# Mutating an antibody against a Desulfovibrio Hpt domain

The surface this antibody covers on the Hpt domain-containing protein from Desulfovibrio is mostly helical. It combines a nonpolar patch of leucine, methionine, valine, phenylalanine and alanine with acidic and basic side chains nearby.

Target: MHEPITTAWMEEMTVKRPALVARMFAVFLEEEPKRLEAVRKALADGDAETLRFLAHSLKGASAALGAEILRGHCLALEQAAGSGDLTTAPACLLDLERELDRVFGFMRGHLDRAATA

Starting antibody Fv: VH: DVQLQESGPSLVKPSQTLSLTCSVTGDSSSLHFGSWIRKFPGNRLEYMGYVFFGDHTDYNPSLKSRISITRDTSKNQYYLDLNSVTTEDTATYYCANIILDYWGQGTLVTVSA VL: DIVLTQSPATLSVTPGNSVSLSCRASQSVRNYLHWYQQKSHESPRLLIKAASKLESGIPSRFSGSGSGTDFTLSINSVETEDFGMYFCQQDKTELLTFGGGTKLEIK

Predicted structure:
Amino acid sequence: MHEPITTAWMEEMTVKRPALVARMFAVFLEEEPKRLEAVRKALADGDAETLRFLAHSLKGASAALGAEILRGHCLALEQAAGSGDLTTAPACLLDLERELDRVFGFMRGHLDRAATA
Amino acid sequence: DVQLQESGPSLVKPSQTLSLTCSVTGDSSSLHFGSWIRKFPGNRLEYMGYVFFGDHTDYNPSLKSRISITRDTSKNQYYLDLNSVTTEDTATYYCANIILDYWGQGTLVTVSA
Amino acid sequence: DIVLTQSPATLSVTPGNSVSLSCRASQSVRNYLHWYQQKSHESPRLLIKAASKLESGIPSRFSGSGSGTDFTLSINSVETEDFGMYFCQQDKTELLTFGGGTKLEIK
């Protein structure tokens, strides 16, 4: 299994900006559950435009954090929403939710190690 | 290759709002959201704040309710609004990515009656 | 706020000589201290990250040392292109702060 955040990103960022990495992870852990709730609502409402916007935004955040697997699931959801194909969007969201949970676990683990160093 | 460019007025009158734009070019799918820094006459640098994914912001407490940093992902831009300016806000304003390794060229803004 | 105090404010040096620039933090920033160079009419340029790690593309005559509250940027055998402003910056806390700068100028 590939890491939720790429090794290349972690190595570069923890050397250059270790305090910022911790801050970015803390913000992600606080804010992304709220965004996921908004994604679920947009899908339930059949609001393809809002769903596309939210997926695009999370895709950008994922790219910024080196979360390449999560970025891929965000792209799939964005494409489904953009084409109006809301029959495949629930499966895309399920994949996104599973990967987002892996990213959360990775980030919490990093923050725990940084606190004891 | 990512590039940042500041744009906006070079002269603003006291009590007005200073509004600047940071335009980001390069690979838009991997663009980071970013921050504003200013350099006063006398070479003092001040971190102003940032906007991040989910429109999360965090501002320098010294700028409190005067500052707003926003973004428009469809245009690959982010913005600085600084309200109620005084001559003490005269500075060179920089936009930079959130980790401060890419900086714009800077734009001098003079606040003068 | 973490206050970073840089000294001296101005340092005059003949090219070929070596210099050291000081940055003192008002409380520990561990190793989350970075050094930037800014020449006239240019944007700041990252030199040293995490107190001692040389940024890619920066000449090896630059080095950094220290941890906690006391940090030093050293330039071995100063060259004419090295003249300009030098700033330290910390990101241990949510509010990033910069030092007041040291101007390196020709003697």

Antibody residues carry H: for the heavy chain or L: for the light chain, and target residues have no prefix. Numbering is sequential along each chain. At the start, CDR-H2 lies against M24, V27 and F28, while CDR-H3 and the light chain gather around K16 and R17.

All structures and binding effects here are computed rather than measured, and they may be mistaken. Each candidate is compared with the parent, the best design so far.

## 1. G to N at position H:54

If G to N at position H:54 is the only difference from the parent, does binding stay the same?

Result: No, it is predicted to increase. Glycine in CDR-H2 only grazes R35, whereas asparagine hydrogen-bonds to E31, E32 and R35. An amide both donates and accepts hydrogen bonds, which probably suits this cluster of mixed charges. This candidate becomes the parent.

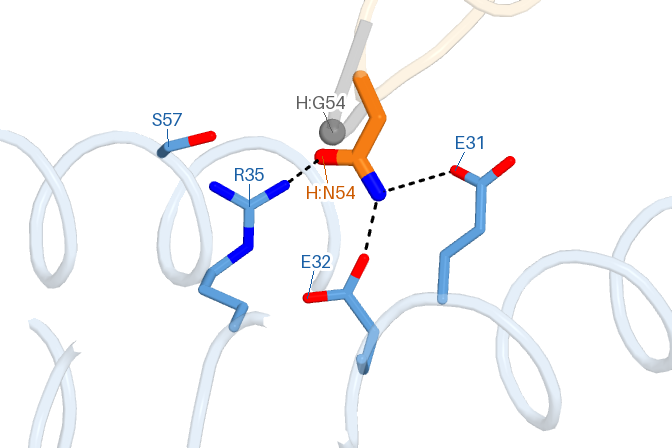
G to N at position H:54, with the old residue gray, the new one orange, and target E31, E32, R35 and S57 blue. Dashes in these pictures mark polar contacts in a single prediction; the text counts only contacts that most of the models share.

## 2. L to G at position H:31

Should we worry that L to G at position H:31 might wreck binding?

Result: Yes, binding is predicted to worsen. Neither residue at this CDR-H1 position keeps a lasting contact with the target, so contacts do not explain the loss. Glycine may make the loop too flexible. Leucine stays.

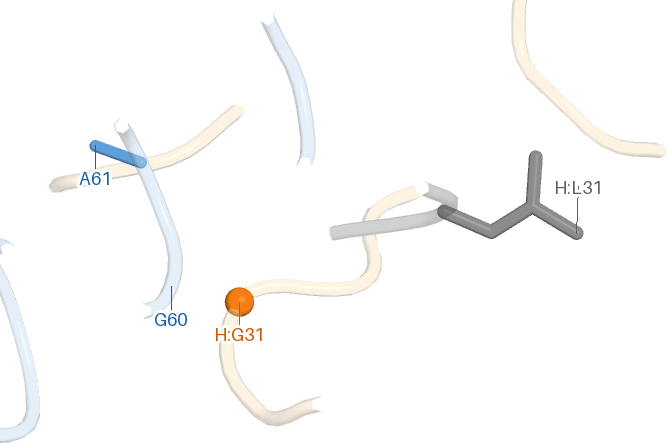
L to G at position H:31 near G60 and A61, with the parent overlaid on the new pose.

## 3. F to N at position H:53

Is F to N at position H:53 likely to harm binding?

Result: No, the predicted effect is about neutral. The CDR-H2 phenylalanine rests against M24, V27, F28, A61 and L65, while asparagine meets only A64. H:N54 also loses its bonds to E32 and R35. The contacts do not explain why so much loss is tolerated. The parent keeps phenylalanine.

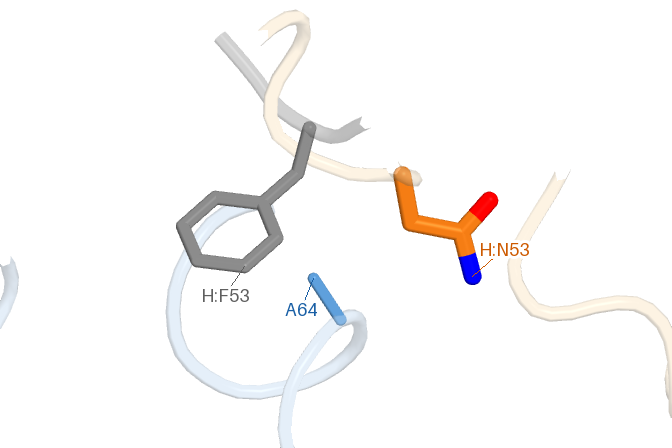
F to N at position H:53 beside A64, with the parent overlaid on the new pose.

## 4. F to E at position H:53

With F to E at position H:53 as the sole mutation, is binding unchanged?

Result: No, it is predicted to decrease. Glutamate gives up the ring's packing and just brushes A64, and H:N54 loses its bond to R35. Since asparagine also sheds packing yet is tolerated, the likelier problem is a charge beside the nonpolar patch. The mutation is dropped.

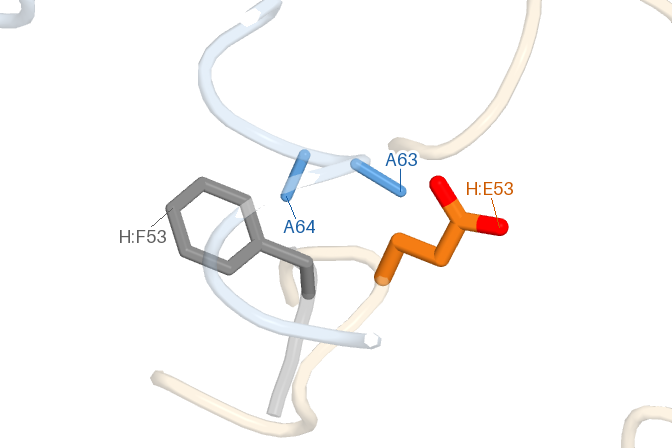
F to E at position H:53 near A63 and A64, with the parent overlaid on the new pose.

## 5. I to T at position H:99

Is there reason to fear I to T at position H:99?

Result: No, it is expected to enhance binding. Isoleucine in CDR-H3 touches E12, M13, K16 and R17, while threonine keeps only E12 and K16. Elsewhere, H:H32 gains G60, H:F53 gains A64, and H:F33 moves from A64 to L20. A smaller, polar residue may suit these charged neighbours and let the other loops settle. Threonine is carried forward.

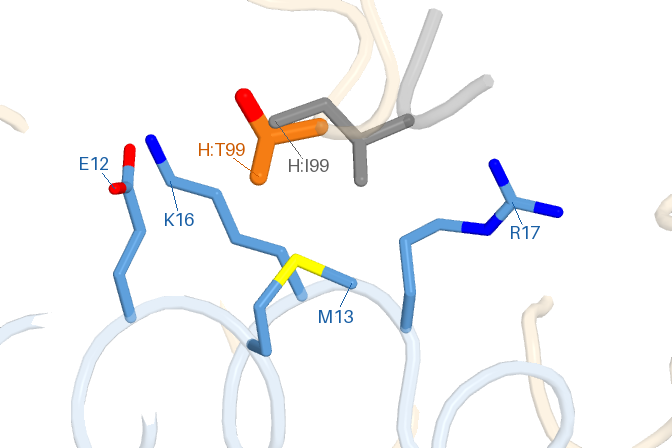
I to T at position H:99 among E12, M13, K16 and R17.

## 6. K to V at position L:53

Is K to V at position L:53 likely to hurt binding?

Result: Yes, the predicted harm is large. Lysine in CDR-L2 only skims V15, valine makes no lasting contact, and framework residue L:L46 comes away from K16. These modest changes hardly account for the size of the drop. Lysine remains.

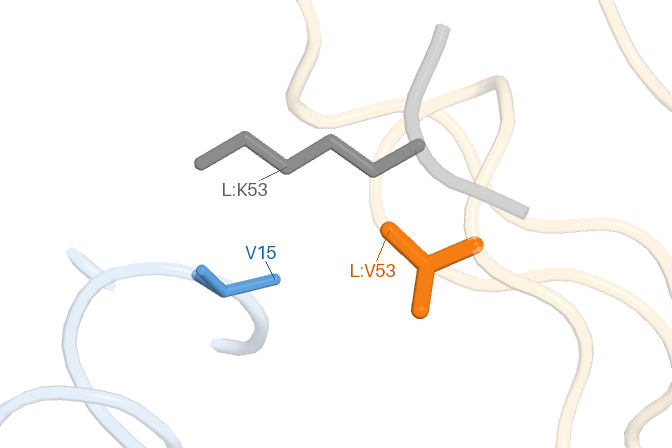
K to V at position L:53 near V15.

## 7. L to G at position H:31

If L to G at position H:31 is applied to the present parent, which carries H:T99, does binding hold steady?

Result: No, predicted binding falls sharply. Again neither residue holds on to the target, but here neighbouring H:H32 loses G60, A63 and A64, despite gains elsewhere such as a hydrogen bond from H:Y50 to R23. Both glycine candidates suggest that leucine supports the shape of CDR-H1, and it is kept.

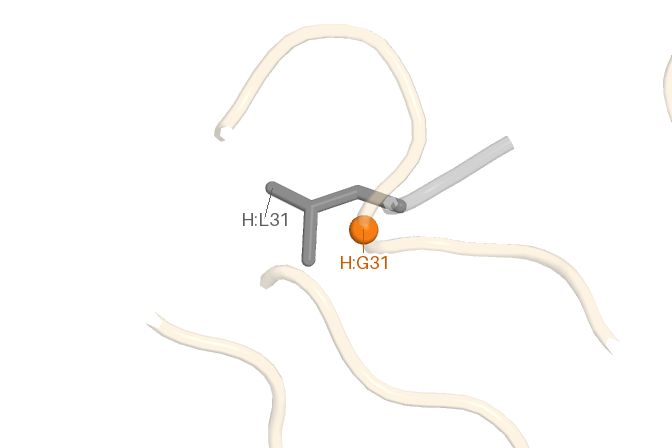
L to G at position H:31, with no target residue close enough to draw.

## 8. K to Y at position L:92

Should K to Y at position L:92 make us nervous about binding?

Result: Yes, binding is predicted to weaken. Either side chain in CDR-L3 scarcely reaches A19, so the ring adds no packing. Farther off, H:H32 loses A63 and A64, and H:F33 trades L20 for A64. The cost may come indirectly, through a shift in how the antibody sits. The parent stands.

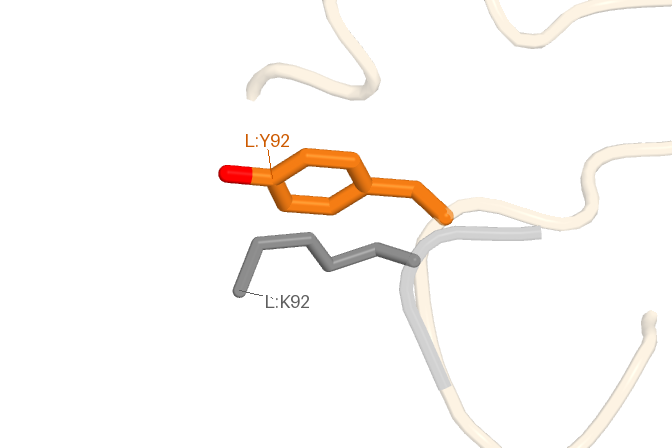
K to Y at position L:92, with no target residue close enough to draw.

## 9. T to R at position H:99

Is T to R at position H:99 likely to be harmful?

Result: Yes, the computed loss is severe. Threonine lies against E12 and K16, whereas arginine meets E12 and M13 without forming a salt bridge. H:F53 also loses M24. A long, positive side chain probably fits poorly so near K16 and R17. Threonine stays.

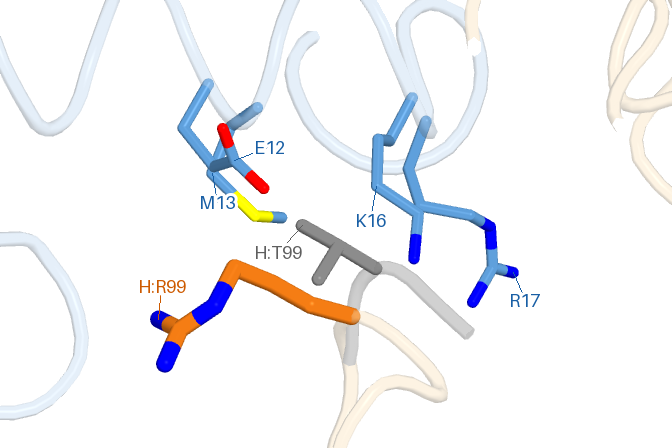
T to R at position H:99 among E12, M13, K16 and R17.

## 10. E to L at position L:94

If only E to L at position L:94 separates candidate from parent, do they bind alike?

Result: No, the candidate is predicted to bind better. Glutamate in CDR-L3 touches A19 and forms a salt bridge with R23. Leucine gives up that bridge, nestles against L20 and R23, and gains a backbone hydrogen bond to R17. The nonpolar fit and new bond apparently outweigh the charge pair. This is the new parent.

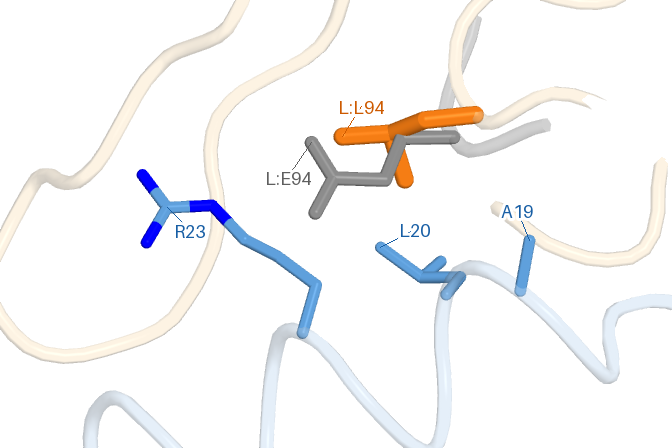
E to L at position L:94 beside A19, L20 and R23.

## 11. L to F at position L:96

Should we fear that L to F at position L:96 spoils binding?

Result: Yes, predicted binding is far worse. Leucine in CDR-L3 sits against R17, which phenylalanine hardly touches. R17 gains hydrogen bonds with H:T99 and L:Y36, but the bonds from H:N54 to R35 and H:H56 to E31 disappear. The bulkier ring may force an unfavorable rearrangement. Leucine is retained.

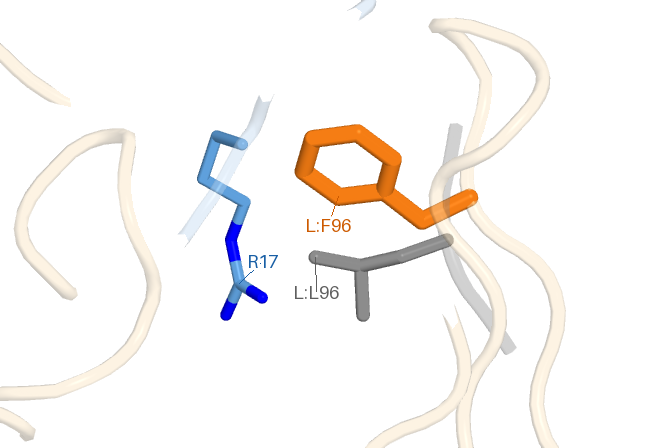
L to F at position L:96 beside R17.

## 12. D to Q at position L:91

Is D to Q at position L:91 likely to damage binding?

Result: No, it is modelled as roughly neutral. Aspartate in CDR-L3 touches P18 and forms a salt bridge with R17, while glutamine leans on K16 instead. The bridge may contribute little overall, since pairing charges means stripping water from them. The parent keeps aspartate.

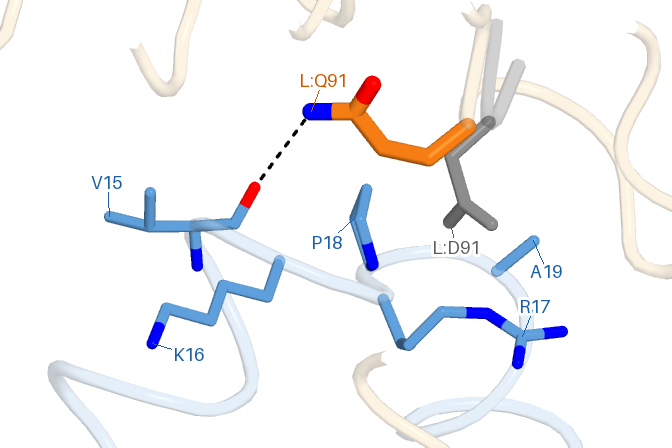
D to Q at position L:91 with V15, K16, R17, P18 and A19.

## 13. D to E at position H:101

Does binding stay the same with nothing changed but D to E at position H:101?

Result: No, it is predicted to drop steeply. Aspartate in CDR-H3 sits near the like-charged E12 but forms a salt bridge with K16. Glutamate, one carbon longer, stays near E12 and loses the bridge, while H:F52 loses L20 and R23. Side-chain length seems to matter as well as charge. Aspartate stays.

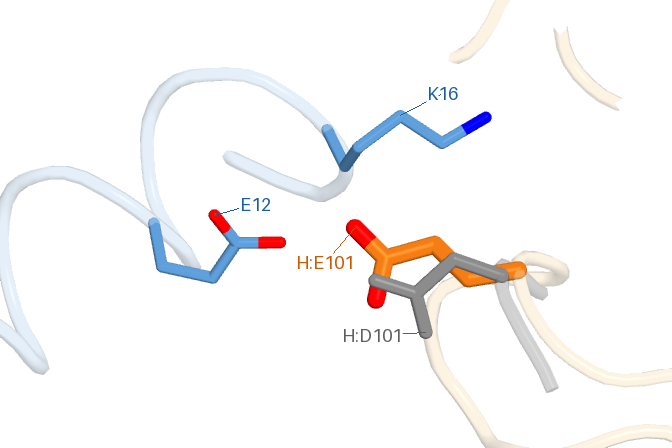
D to E at position H:101 near E12 and K16.

## 14. L to W at position L:94

Is L to W at position L:94 cause for concern?

Result: Yes, binding is expected to worsen. Tryptophan only grazes R17 and A19, losing leucine's backbone hydrogen bond and its fit against L20 and R23. With glutamate also behind leucine, this site appears to prefer a nonpolar side chain of moderate size. The parent is unchanged.

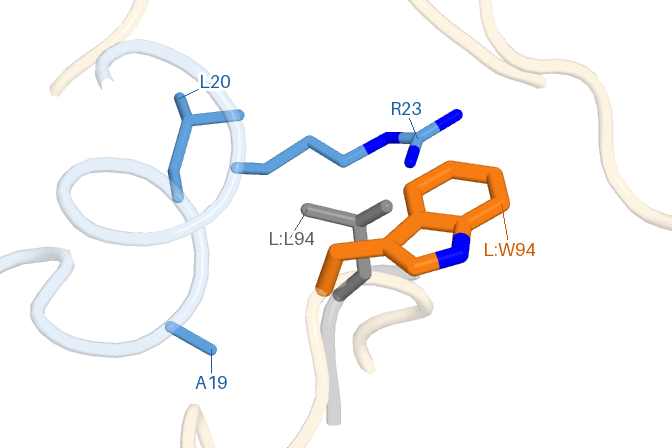
L to W at position L:94 near A19, L20 and R23.

## 15. N to S at position H:54

Is N to S at position H:54 likely to weaken binding?

Result: No, predicted binding is about the same. Serine keeps the hydrogen bond to R35 but loses those to E31 and E32. Given asparagine's advantage over glycine, a small polar group that reaches R35 may be enough. Asparagine remains in the parent.

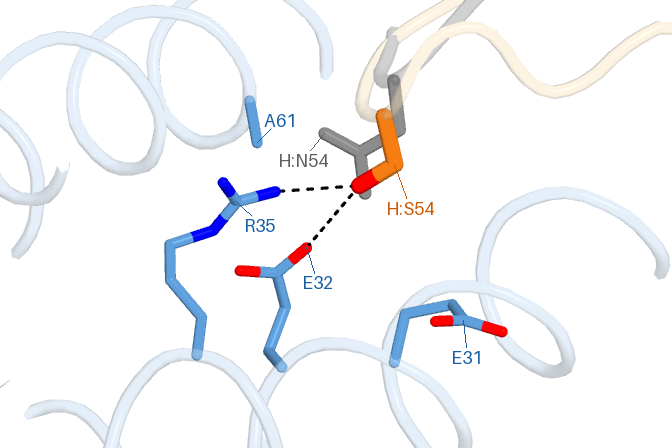
N to S at position H:54 with E31, E32, R35 and A61.

## 16. H to Y at position H:32

If H to Y at position H:32 is the only mutation, does binding stay level?

Result: Yes, it is predicted to stay much the same. Histidine in CDR-H1 covers G60 and A64, and tyrosine adds A63, while H:H56 loses its bond to E31. These small target residues seem to accommodate either ring. Histidine is kept.

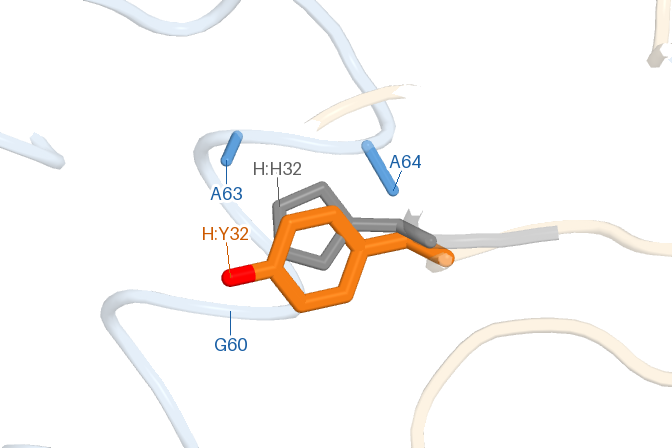
H to Y at position H:32 against G60, A63 and A64.

## 17. D to N at position H:58

Should we worry about D to N at position H:58?

Result: Yes, binding is predicted to worsen greatly. Aspartate in CDR-H2 forms a salt bridge with R23, whereas asparagine has no stable contact. L:H34 and L:L46 also come away from K16. Because the two side chains are similar in size, the missing charge is the likely cause. Aspartate stays.

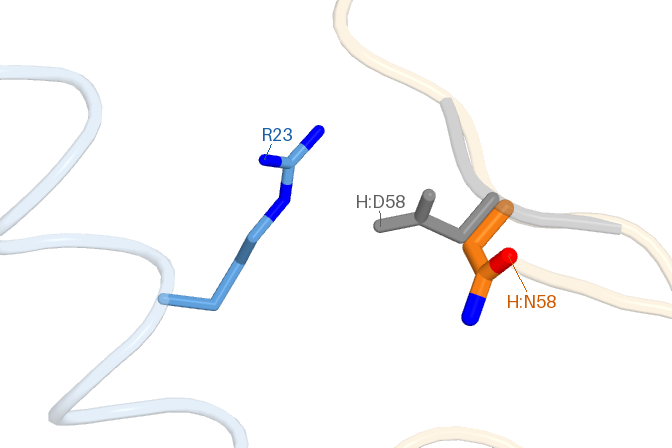
D to N at position H:58 near R23.

## What does this target want?

The best design combines G to N at position H:54, I to T at position H:99 and E to L at position L:94. It is predicted to bind far better than the start, and its interface is modelled with confidence.

Final design: VH: DVQLQESGPSLVKPSQTLSLTCSVTGDSSSLHFGSWIRKFPGNRLEYMGYVFFNDHTDYNPSLKSRISITRDTSKNQYYLDLNSVTTEDTATYYCANITLDYWGQGTLVTVSA VL: DIVLTQSPATLSVTPGNSVSLSCRASQSVRNYLHWYQQKSHESPRLLIKAASKLESGIPSRFSGSGSGTDFTLSINSVETEDFGMYFCQQDKTLLLTFGGGTKLEIK

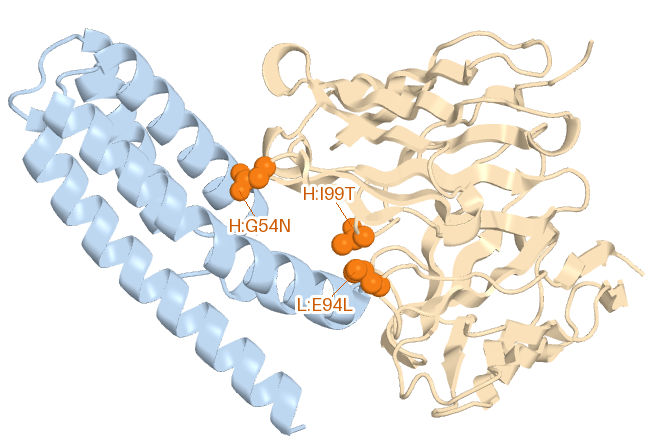
The whole final complex, with the target pale blue, the antibody pale orange and the mutated side chains as orange spheres.

The predictions favor a small hydrogen-bonding residue at H:54 facing R35, threonine at H:99 beside K16, and leucines at L:94, against L20 and R23, and at L:96, against R17. They also favor aspartates at H:58 and H:101, paired with R23 and K16 respectively. The salt bridge from L:91 appears more dispensable.

H:F52 and H:F53 cover the nonpolar patch, although H:53 tolerates neutral asparagine, and either histidine or tyrosine serves at H:32.

The predictions disfavor negative charge at H:53, arginine at H:99, aromatic bulk at L:94 or L:96, a longer acid at H:101 and loss of charge at H:58. They also favor keeping H:L31, L:K53 and L:K92, where the replacements tried lower predicted binding even though these residues make little or no contact with the target.